# Swapping side chains on a minibinder for a split barrel protein

The target is the general stress protein FMN-binding split barrel domain-containing protein from Candidatus Bipolaricaulota.

Target sequence: MEEEAERKLWEIVEESEIVLLITESEGYPRMRPMTVVAYEEDGSIWFATSKSSRKVEEVARNPRASACFLNLEGGSHAQVFGEVEIVDDPELKKELWDEEWGEYWEGPTDPDYALLALRGTRAEYYLLDDDELWVVEFGD

Starting binder: RSFYIAEGSRDRVQRLDGFTNVYFDLVDEDGRRYLGVTWWEDRPAPDQDPWVYTVVFDRDFRLVSHEFERLPR

Folding the sequences together gives this model.
Amino acid sequence: MEEEAERKLWEIVEESEIVLLITESEGYPRMRPMTVVAYEEDGSIWFATSKSSRKVEEVARNPRASACFLNLEGGSHAQVFGEVEIVDDPELKKELWDEEWGEYWEGPTDPDYALLALRGTRAEYYLLDDDELWVVEFGD
Amino acid sequence: RSFYIAEGSRDRVQRLDGFTNVYFDLVDEDGRRYLGVTWWEDRPAPDQDPWVYTVVFDRDFRLVSHEFERLPR
């Protein structure tokens, strides 16, 4: 059932220990670990990052991206595909600010602090000990 | 599933945001081609075990395999 498939997807996402943002540059995948700030049932995954970073330049040129959600012990994993939007909304940046980020930015109004929203259109996941691919589509 | 280094593969090394990525071409037993990426954090936190991560993508950048390895202390 679609509701059960979506619930399983979000369980994998919530339980993941490593999240990789996969961007496309010059025909190659480029990846780096990211910290998820929030995720929404519409397939949106939110990240905090520096505007000055290479990943922001990459998504500005080509917004096609995906996020991989992995566990260190192996097993279940998920991947959400979509396009990345750079979001510079001051109210949202203040709302999502985490005080532990003080090593990177001076506060939620730091001009180098930015939000990325991966607007997911499709997710794929595998369950532990199961070779079957599961698919979730977001939107119609 | 077993993956093998494709004939003629050359490692491609990139440093990205404090991580090193090493890319190599892989094939499976059926001759299908994949992209392997091994990556690690250049300067891991002193109180955490270091890990080396290997991920395998198909030609459409879908994740098909991943493996984590703890480095010896």
């Amino acid at each position: 059932m679609e509701e059960e498939a979506e619930r399983k997807l979000w369980e994998i996402v919530e339980e993941s220990e490593i999240v990789l943002l996969i961007t496309e540059s010059e025909g190659y995948p480029r990846m780096r670990p990211m910290t998820v700030v929030a995720y929404e049932e519409d397939g949106s995954i939110w990240f905090a990052t520096s505007k000055s970073s290479r990943k922001v330049e990459e998504v500005a040129r080509n917004p096609r991206a995906s996020a991989c959600f992995l566990n260190l012990e192996g097993g279940s994993h998920a991947q959400v595909f979509g396009e990345v939007e750079i979001v510079d909304d001051p109210e949202l940046k203040k709302e999502l600010w985490d005080e532990e980020w003080g090593e990177y930015w001076e506060g939620p109004t730091d001009p180098d602090y930015a939000l990325l929203a991966l607007r997911g259109t499709r997710a794929e996941y595998y369950l532990l000990d199961d070779d079957e691919l599961w698919v979730v589509e977001f939107g119609d | 599933r077993s993956f093998y280094i494709a004939e003629g593969s050359r490692d491609r090394v990139q440093r990205l945001d404090g991580f090193t990525n090493v890319y190599f071409d892989l094939v499976d037993e059926d001759g299908r081609r994949y992209l392997g990426v091994t990556w690690w954090e250049d300067r891991p936190a002193p109180d955490q075990d270091p890990w080396v991560y290997t991920v395998v993508f198909d030609r459409d950048f879908r994740l098909v395999s991943h493996e984590f390895e703890r480095l010896p202390r």

Every structure and outcome here is computed, and none is measured.

## 1. What do R12I and F68W do to the starting binder?

Result: The mutant ranks lower, so the start remains the parent, the best design so far. In the parent, Arg12 on strand 1 touches target Tyr28, and Phe68 on strand 5 rests against target Leu70, Asn71 and Leu72. The mutant cannot be placed reliably, leaving its contacts unknown.

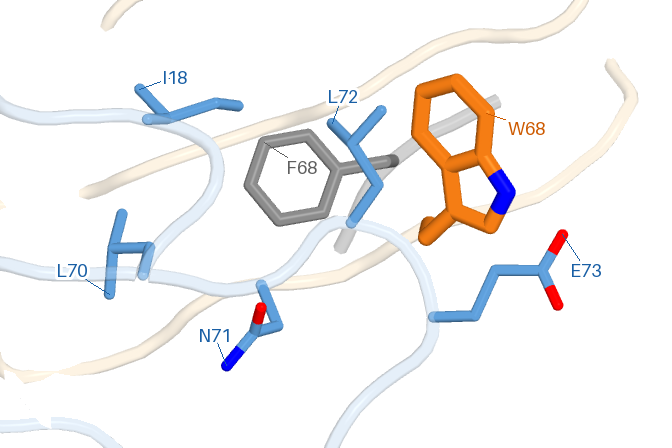
F68W near target Leu70 and Leu72, with the old side chain gray, the new orange and target residues blue. Each close-up shows one of several predicted models, with close polar atoms joined by dashes; the discussion ignores those that don't recur across predictions.

## 2. How do D17Q and F68H fare?

Result: Predicted affinity decreases, and both swaps are dropped. The binding arrangement is uncertain, but glutamine lacks the charge that pairs binder loop residue Asp17 with target Arg32 and Lys55. Histidine may also suit the target's leucines less than phenylalanine does.

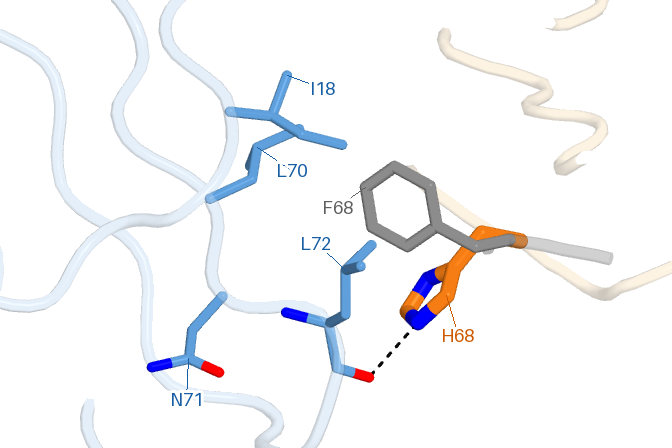
F68H beside target Leu70, Asn71 and Leu72.

## 3. What happens with W39L and H66W?

Result: The rank is about the same, and the parent stays. On strand 3, binder Trp39 covers target Ile18, Leu20, Met31 and Pro33, whereas leucine reaches only Met31. On strand 5, Trp66 keeps histidine's contacts and adds a hydrogen bond to target Asn71's backbone.

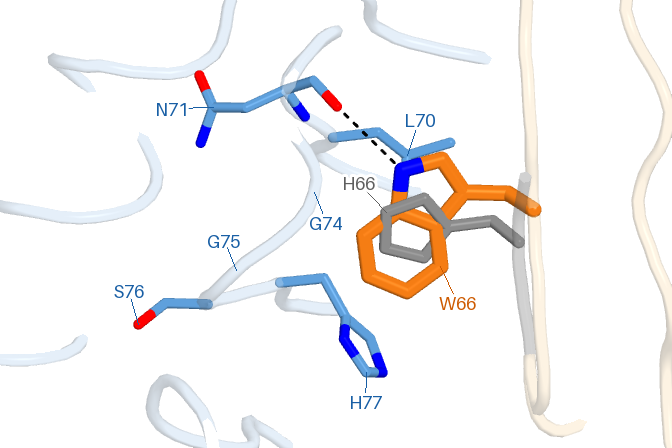
H66W near target Leu70, Asn71 and His77.

## 4. What if W39L comes with L16F?

Result: The mutant ranks far higher and becomes the parent. On strand 1, Phe16 keeps leucine's contacts with target Arg32 and Arg54 and adds Arg30, perhaps because aromatic rings sit well against arginines. Binder Leu39 meets target Met31, Arg32 and Pro33, while binder Asp17 gains a hydrogen bond to target Arg54's backbone. Neither swap is tested alone.

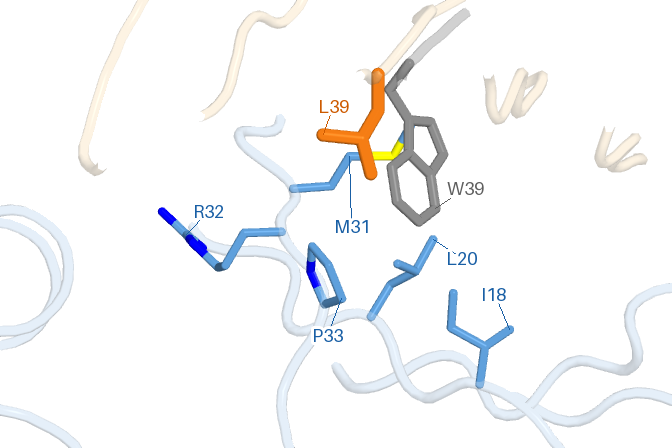
W39L against target Met31, Arg32 and Pro33.

## 5. Where do F16M and L35F lead?

Result: The modelled interface deteriorates, so neither is kept. Binder Met16 retains target Arg30 but loses Arg32 and Arg54. On strand 3, Phe35 reaches target Tyr28 as well as Pro29, though this may not offset the reduced contact with the arginines.

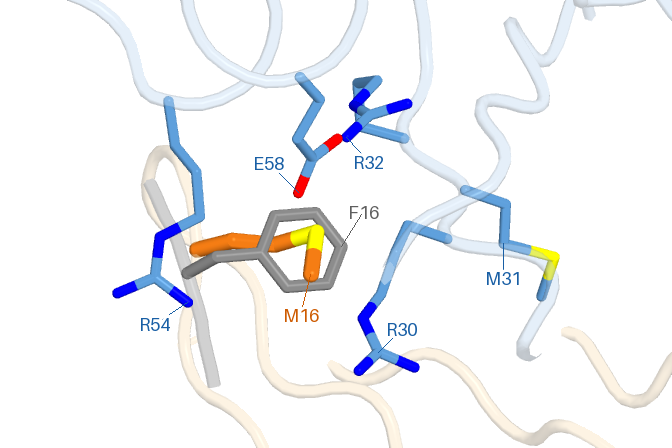
F16M among target Arg30, Arg32 and Arg54.

## 6. What comes of Y53L and H66W?

Result: Predicted affinity increases, and both swaps carry forward. On strand 4, Leu53 trades target Ile18 for Leu20 while keeping Leu70. Binder Trp66 extends beyond target Leu70 and His77 to Asn71, Leu72 and Gly75, and hydrogen bonds to His77. Together they plausibly cover this leucine-rich surface better.

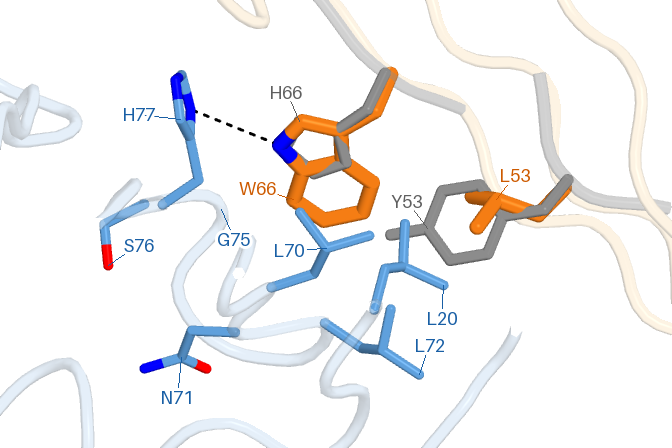
H66W and Y53L near target Leu20, Leu70 and His77.

## 7. How does the binder take Y23S and W40Y?

Result: It is less likely to bind, by the model, and the parent stands. Shortening Tyr23 on strand 2 preserves contact with target Tyr28 but forfeits the packing and backbone hydrogen bond at Pro29, a possible cause. Binder position 40, on strand 3, makes no lasting target contact with either side chain.

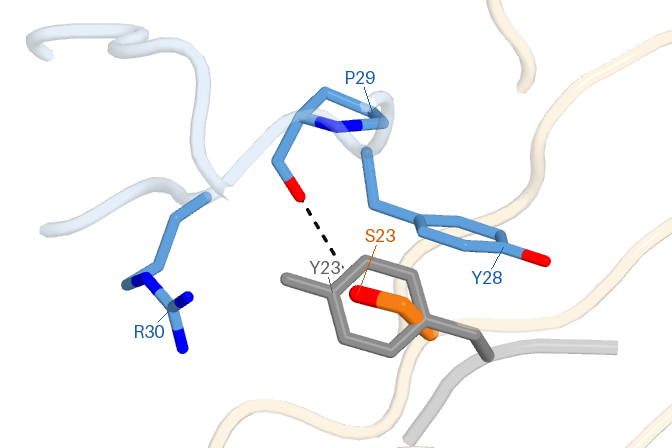
Y23S beside target Tyr28 and Pro29.

## 8. What about N21Q with Y23T?

Result: Predicted affinity hardly moves, and neither strand 2 swap is retained. Binder Thr23 loses target Pro29, while binder Gln21 hydrogen bonds to that proline's backbone as well as to target Met31's. The longer amide may compensate for the missing tyrosine.

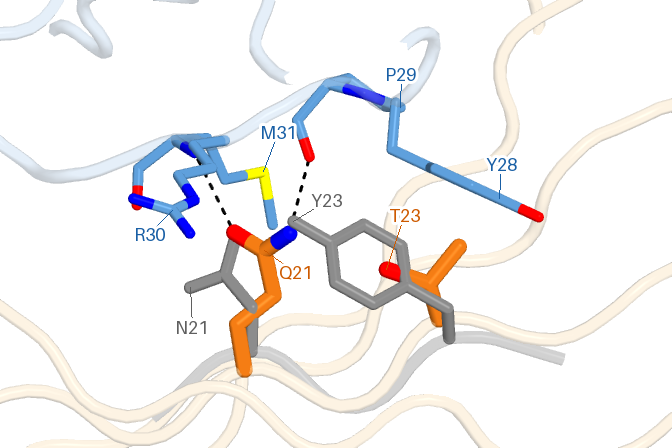
N21Q and Y23T along target Tyr28 to Met31.

## 9. What follows from F16E and L35I?

Result: The modelled interface improves, making this mutant the parent. Binder Glu16 gives up the ring's broad packing but forms a salt bridge with target Arg32 and a hydrogen bond to Lys55's backbone. An acid seems to suit this basic patch, although binder Asp17 loses its own bridge to Arg32. Binder Ile35 touches target Tyr28 in addition to Pro29.

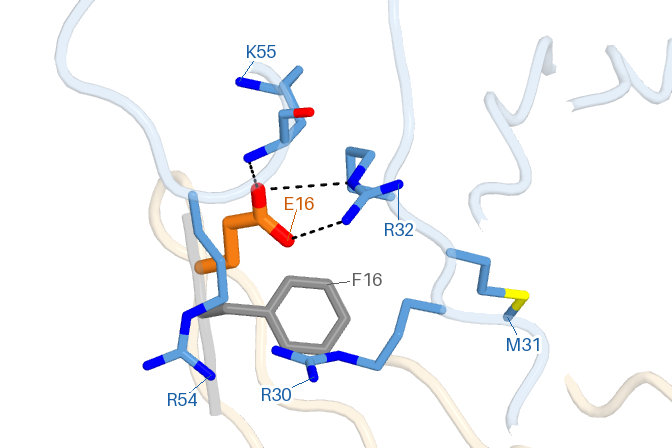
F16E near target Arg32, Arg54 and Lys55.

## 10. How do E16M and L39V compare with the parent?

Result: Predicted affinity decreases sharply, and both are discarded. Binder Met16 touches target Arg54 but loses glutamate's salt bridge and hydrogen bond. The shorter binder Val39 keeps target Met31 and loses Pro33. Polar and hydrophobic losses may both contribute.

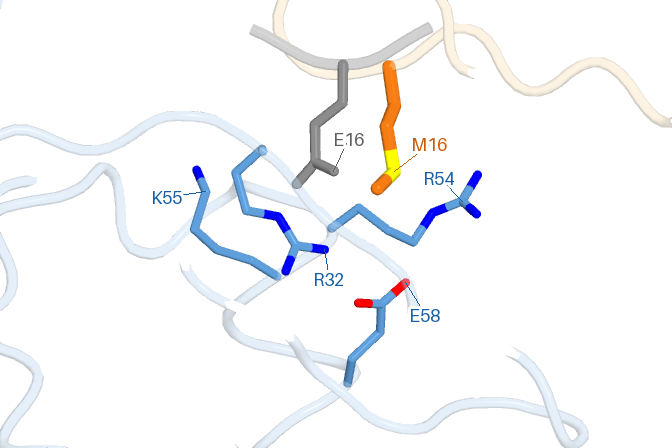
E16M beside target Arg32, Arg54 and Lys55.

## 11. What is the effect of R12L and R62E?

Result: The mutant ranks about level with the parent, which stays. Binder Leu12 still touches target Tyr28. In a binder loop, Glu62 bridges to target Arg122 instead of Glu124, which now becomes the nearby like charge. Either charge thus meets both attraction and repulsion, which may explain the tie.

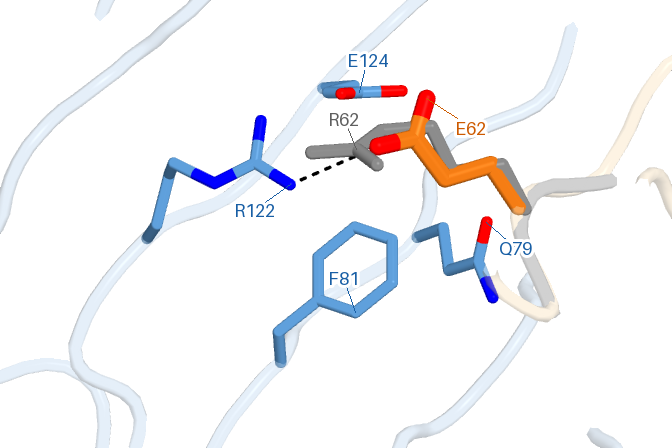
R62E near target Phe81, Arg122 and Glu124.

## 12. What do R12I and Q14D change?

Result: The rank changes little, so the parent remains. On strand 1, Ile12 maintains contact with target Tyr28. Binder Asp14 replaces glutamine's hydrogen bond and packing at target Arg30 with salt bridges to Arg30 and Arg54. The contacts do not explain why these bring no gain.

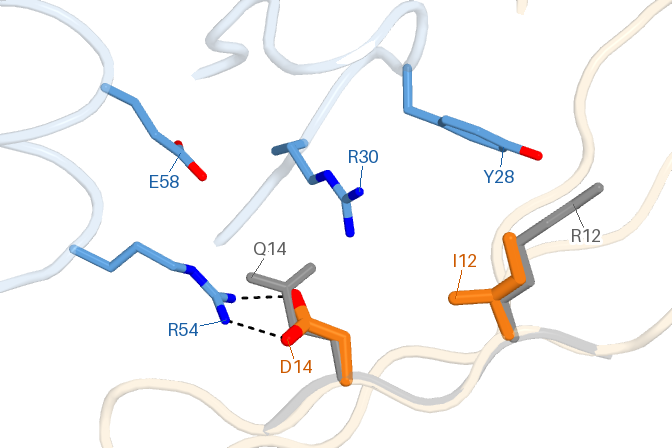
Q14D and R12I near target Tyr28, Arg30 and Arg54.

## 13. How do N21F and W66T perform?

Result: This mutant ranks lower and is set aside. Binder Phe21 lies against target Leu20 and Met31 through Pro33, but cannot make asparagine's hydrogen bond to the Met31 backbone. Binder Thr66 only grazes target Leu70 and His77, where tryptophan lies snugly. Either loss could matter.

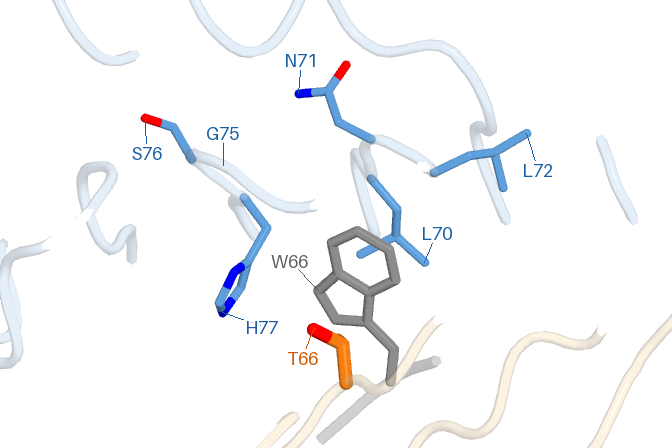
W66T beside target Leu70 and His77.

## 14. What if F61N accompanies W66Q?

Result: By the model, binding is about as likely, and the parent is kept. Binder loop residue Asn61 loses target Glu24, Gly27 and Tyr28, but holds Pro29 and its backbone hydrogen bond to Gln79. Binder Gln66 touches only target Leu70. Neither large ring appears essential, despite its broad contacts.

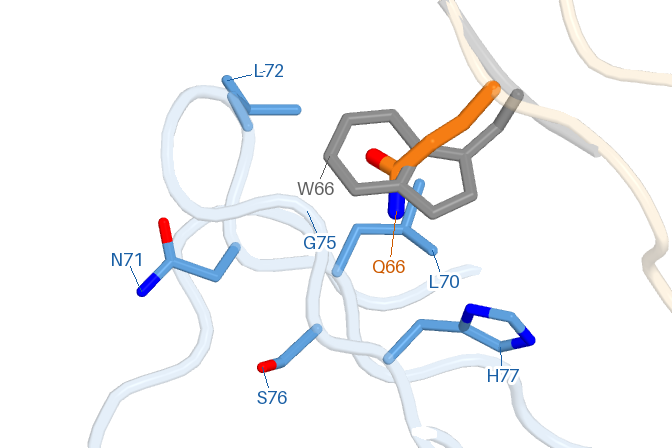
W66Q near target Leu70, Leu72 and His77.

## 15. Where does Y23S rank when paired with V55I?

Result: It roughly ties, leaving the parent in place. Binder Ser23 loses the packing against target Arg30 and the hydrogen bond to Met31's backbone, while Ile55 on strand 4 keeps valine's contact with Met31. Binder Asp25 gains a hydrogen bond to target Tyr28, but does so in mutant 7 too, so that alone cannot explain the tie.

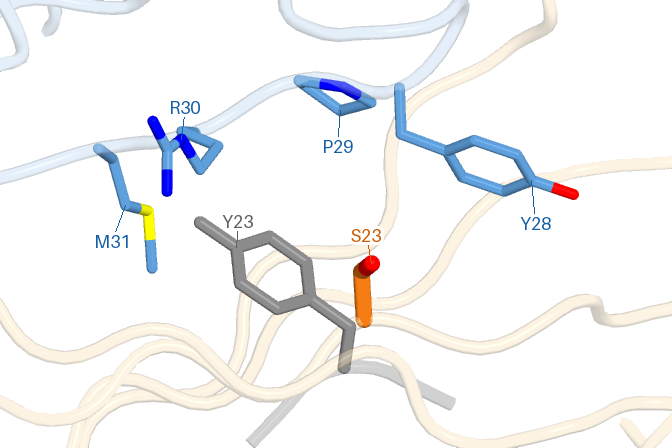
Y23S along target Tyr28 to Met31.

## 16. What happens with the loop swaps F61I and L63Y?

Result: The modelled interface deteriorates, and neither carries forward. Binder Ile61 loses target Gly27 and Tyr28. Binder Tyr63 adds packing and hydrogen bonds around target His77 and Ala78, yet binder Trp66 loses target Asn71 and Leu72. The bulkier tyrosine may disturb its neighbours.

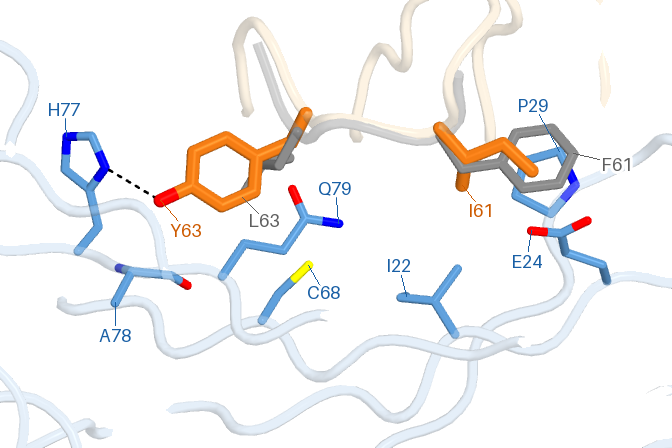
L63Y and F61I near target Glu24, Pro29, His77 and Gln79.

## 17. How do Y23Q and F57I turn out?

Result: Predicted affinity is essentially unchanged, and the parent stays. Binder Gln23 hydrogen bonds to the target backbone at Pro29 instead of Met31. On strand 4, Ile57 keeps target Pro29 but loses Ile22 and Met31, apparently at little cost.

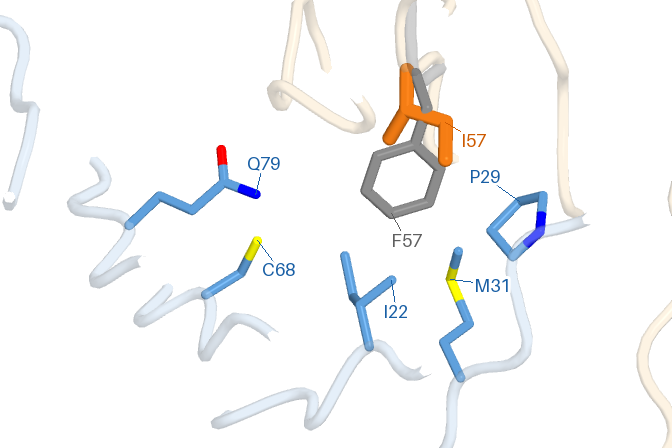
F57I beside target Ile22, Pro29 and Met31.

## Which design ranks highest?

Mutant 9 does, far above the start. It carries L16E, L35I, W39L, Y53L and H66W, and its interface is predicted with confidence.

Final binder: RSFYIAEGSRDRVQREDGFTNVYFDLVDEDGRRYIGVTLWEDRPAPDQDPWVLTVVFDRDFRLVSWEFERLPR

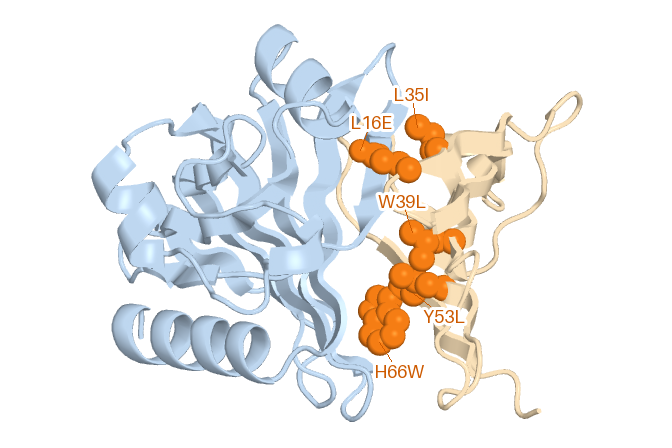
The final complex, with the target pale blue, the binder pale orange and side chains that differ from the start as orange spheres.

## What does this target want from a binder?

Because the swaps come in pairs, preferences at single positions are inferences. Facing target Arg32 and Lys55, the predictions favor acids at binder positions 16 and 17, with phenylalanine an alternative at 16.

They also favor medium-sized hydrophobic side chains on the binder's sheet: Ile35 against target Tyr28 and Pro29, Leu39 against Met31 and Pro33, and Leu53 against Leu20 and Leu70. An amide at binder position 21 bonds to the target backbone, and binder Trp66 and Phe68 cover the area around target Leu72. Glutamine at 66 is tolerated, as are the tested swaps at 14, 55, 57 and 62.

In the pairings tried, the predictions disfavor methionine at binder position 16, valine at 39, removing the charge at 17 or replacing Phe68. Aromatic rings at 21, 35 or 63 add contacts yet appear only in lower-ranked mutants, so extra contact alone is a poor guide.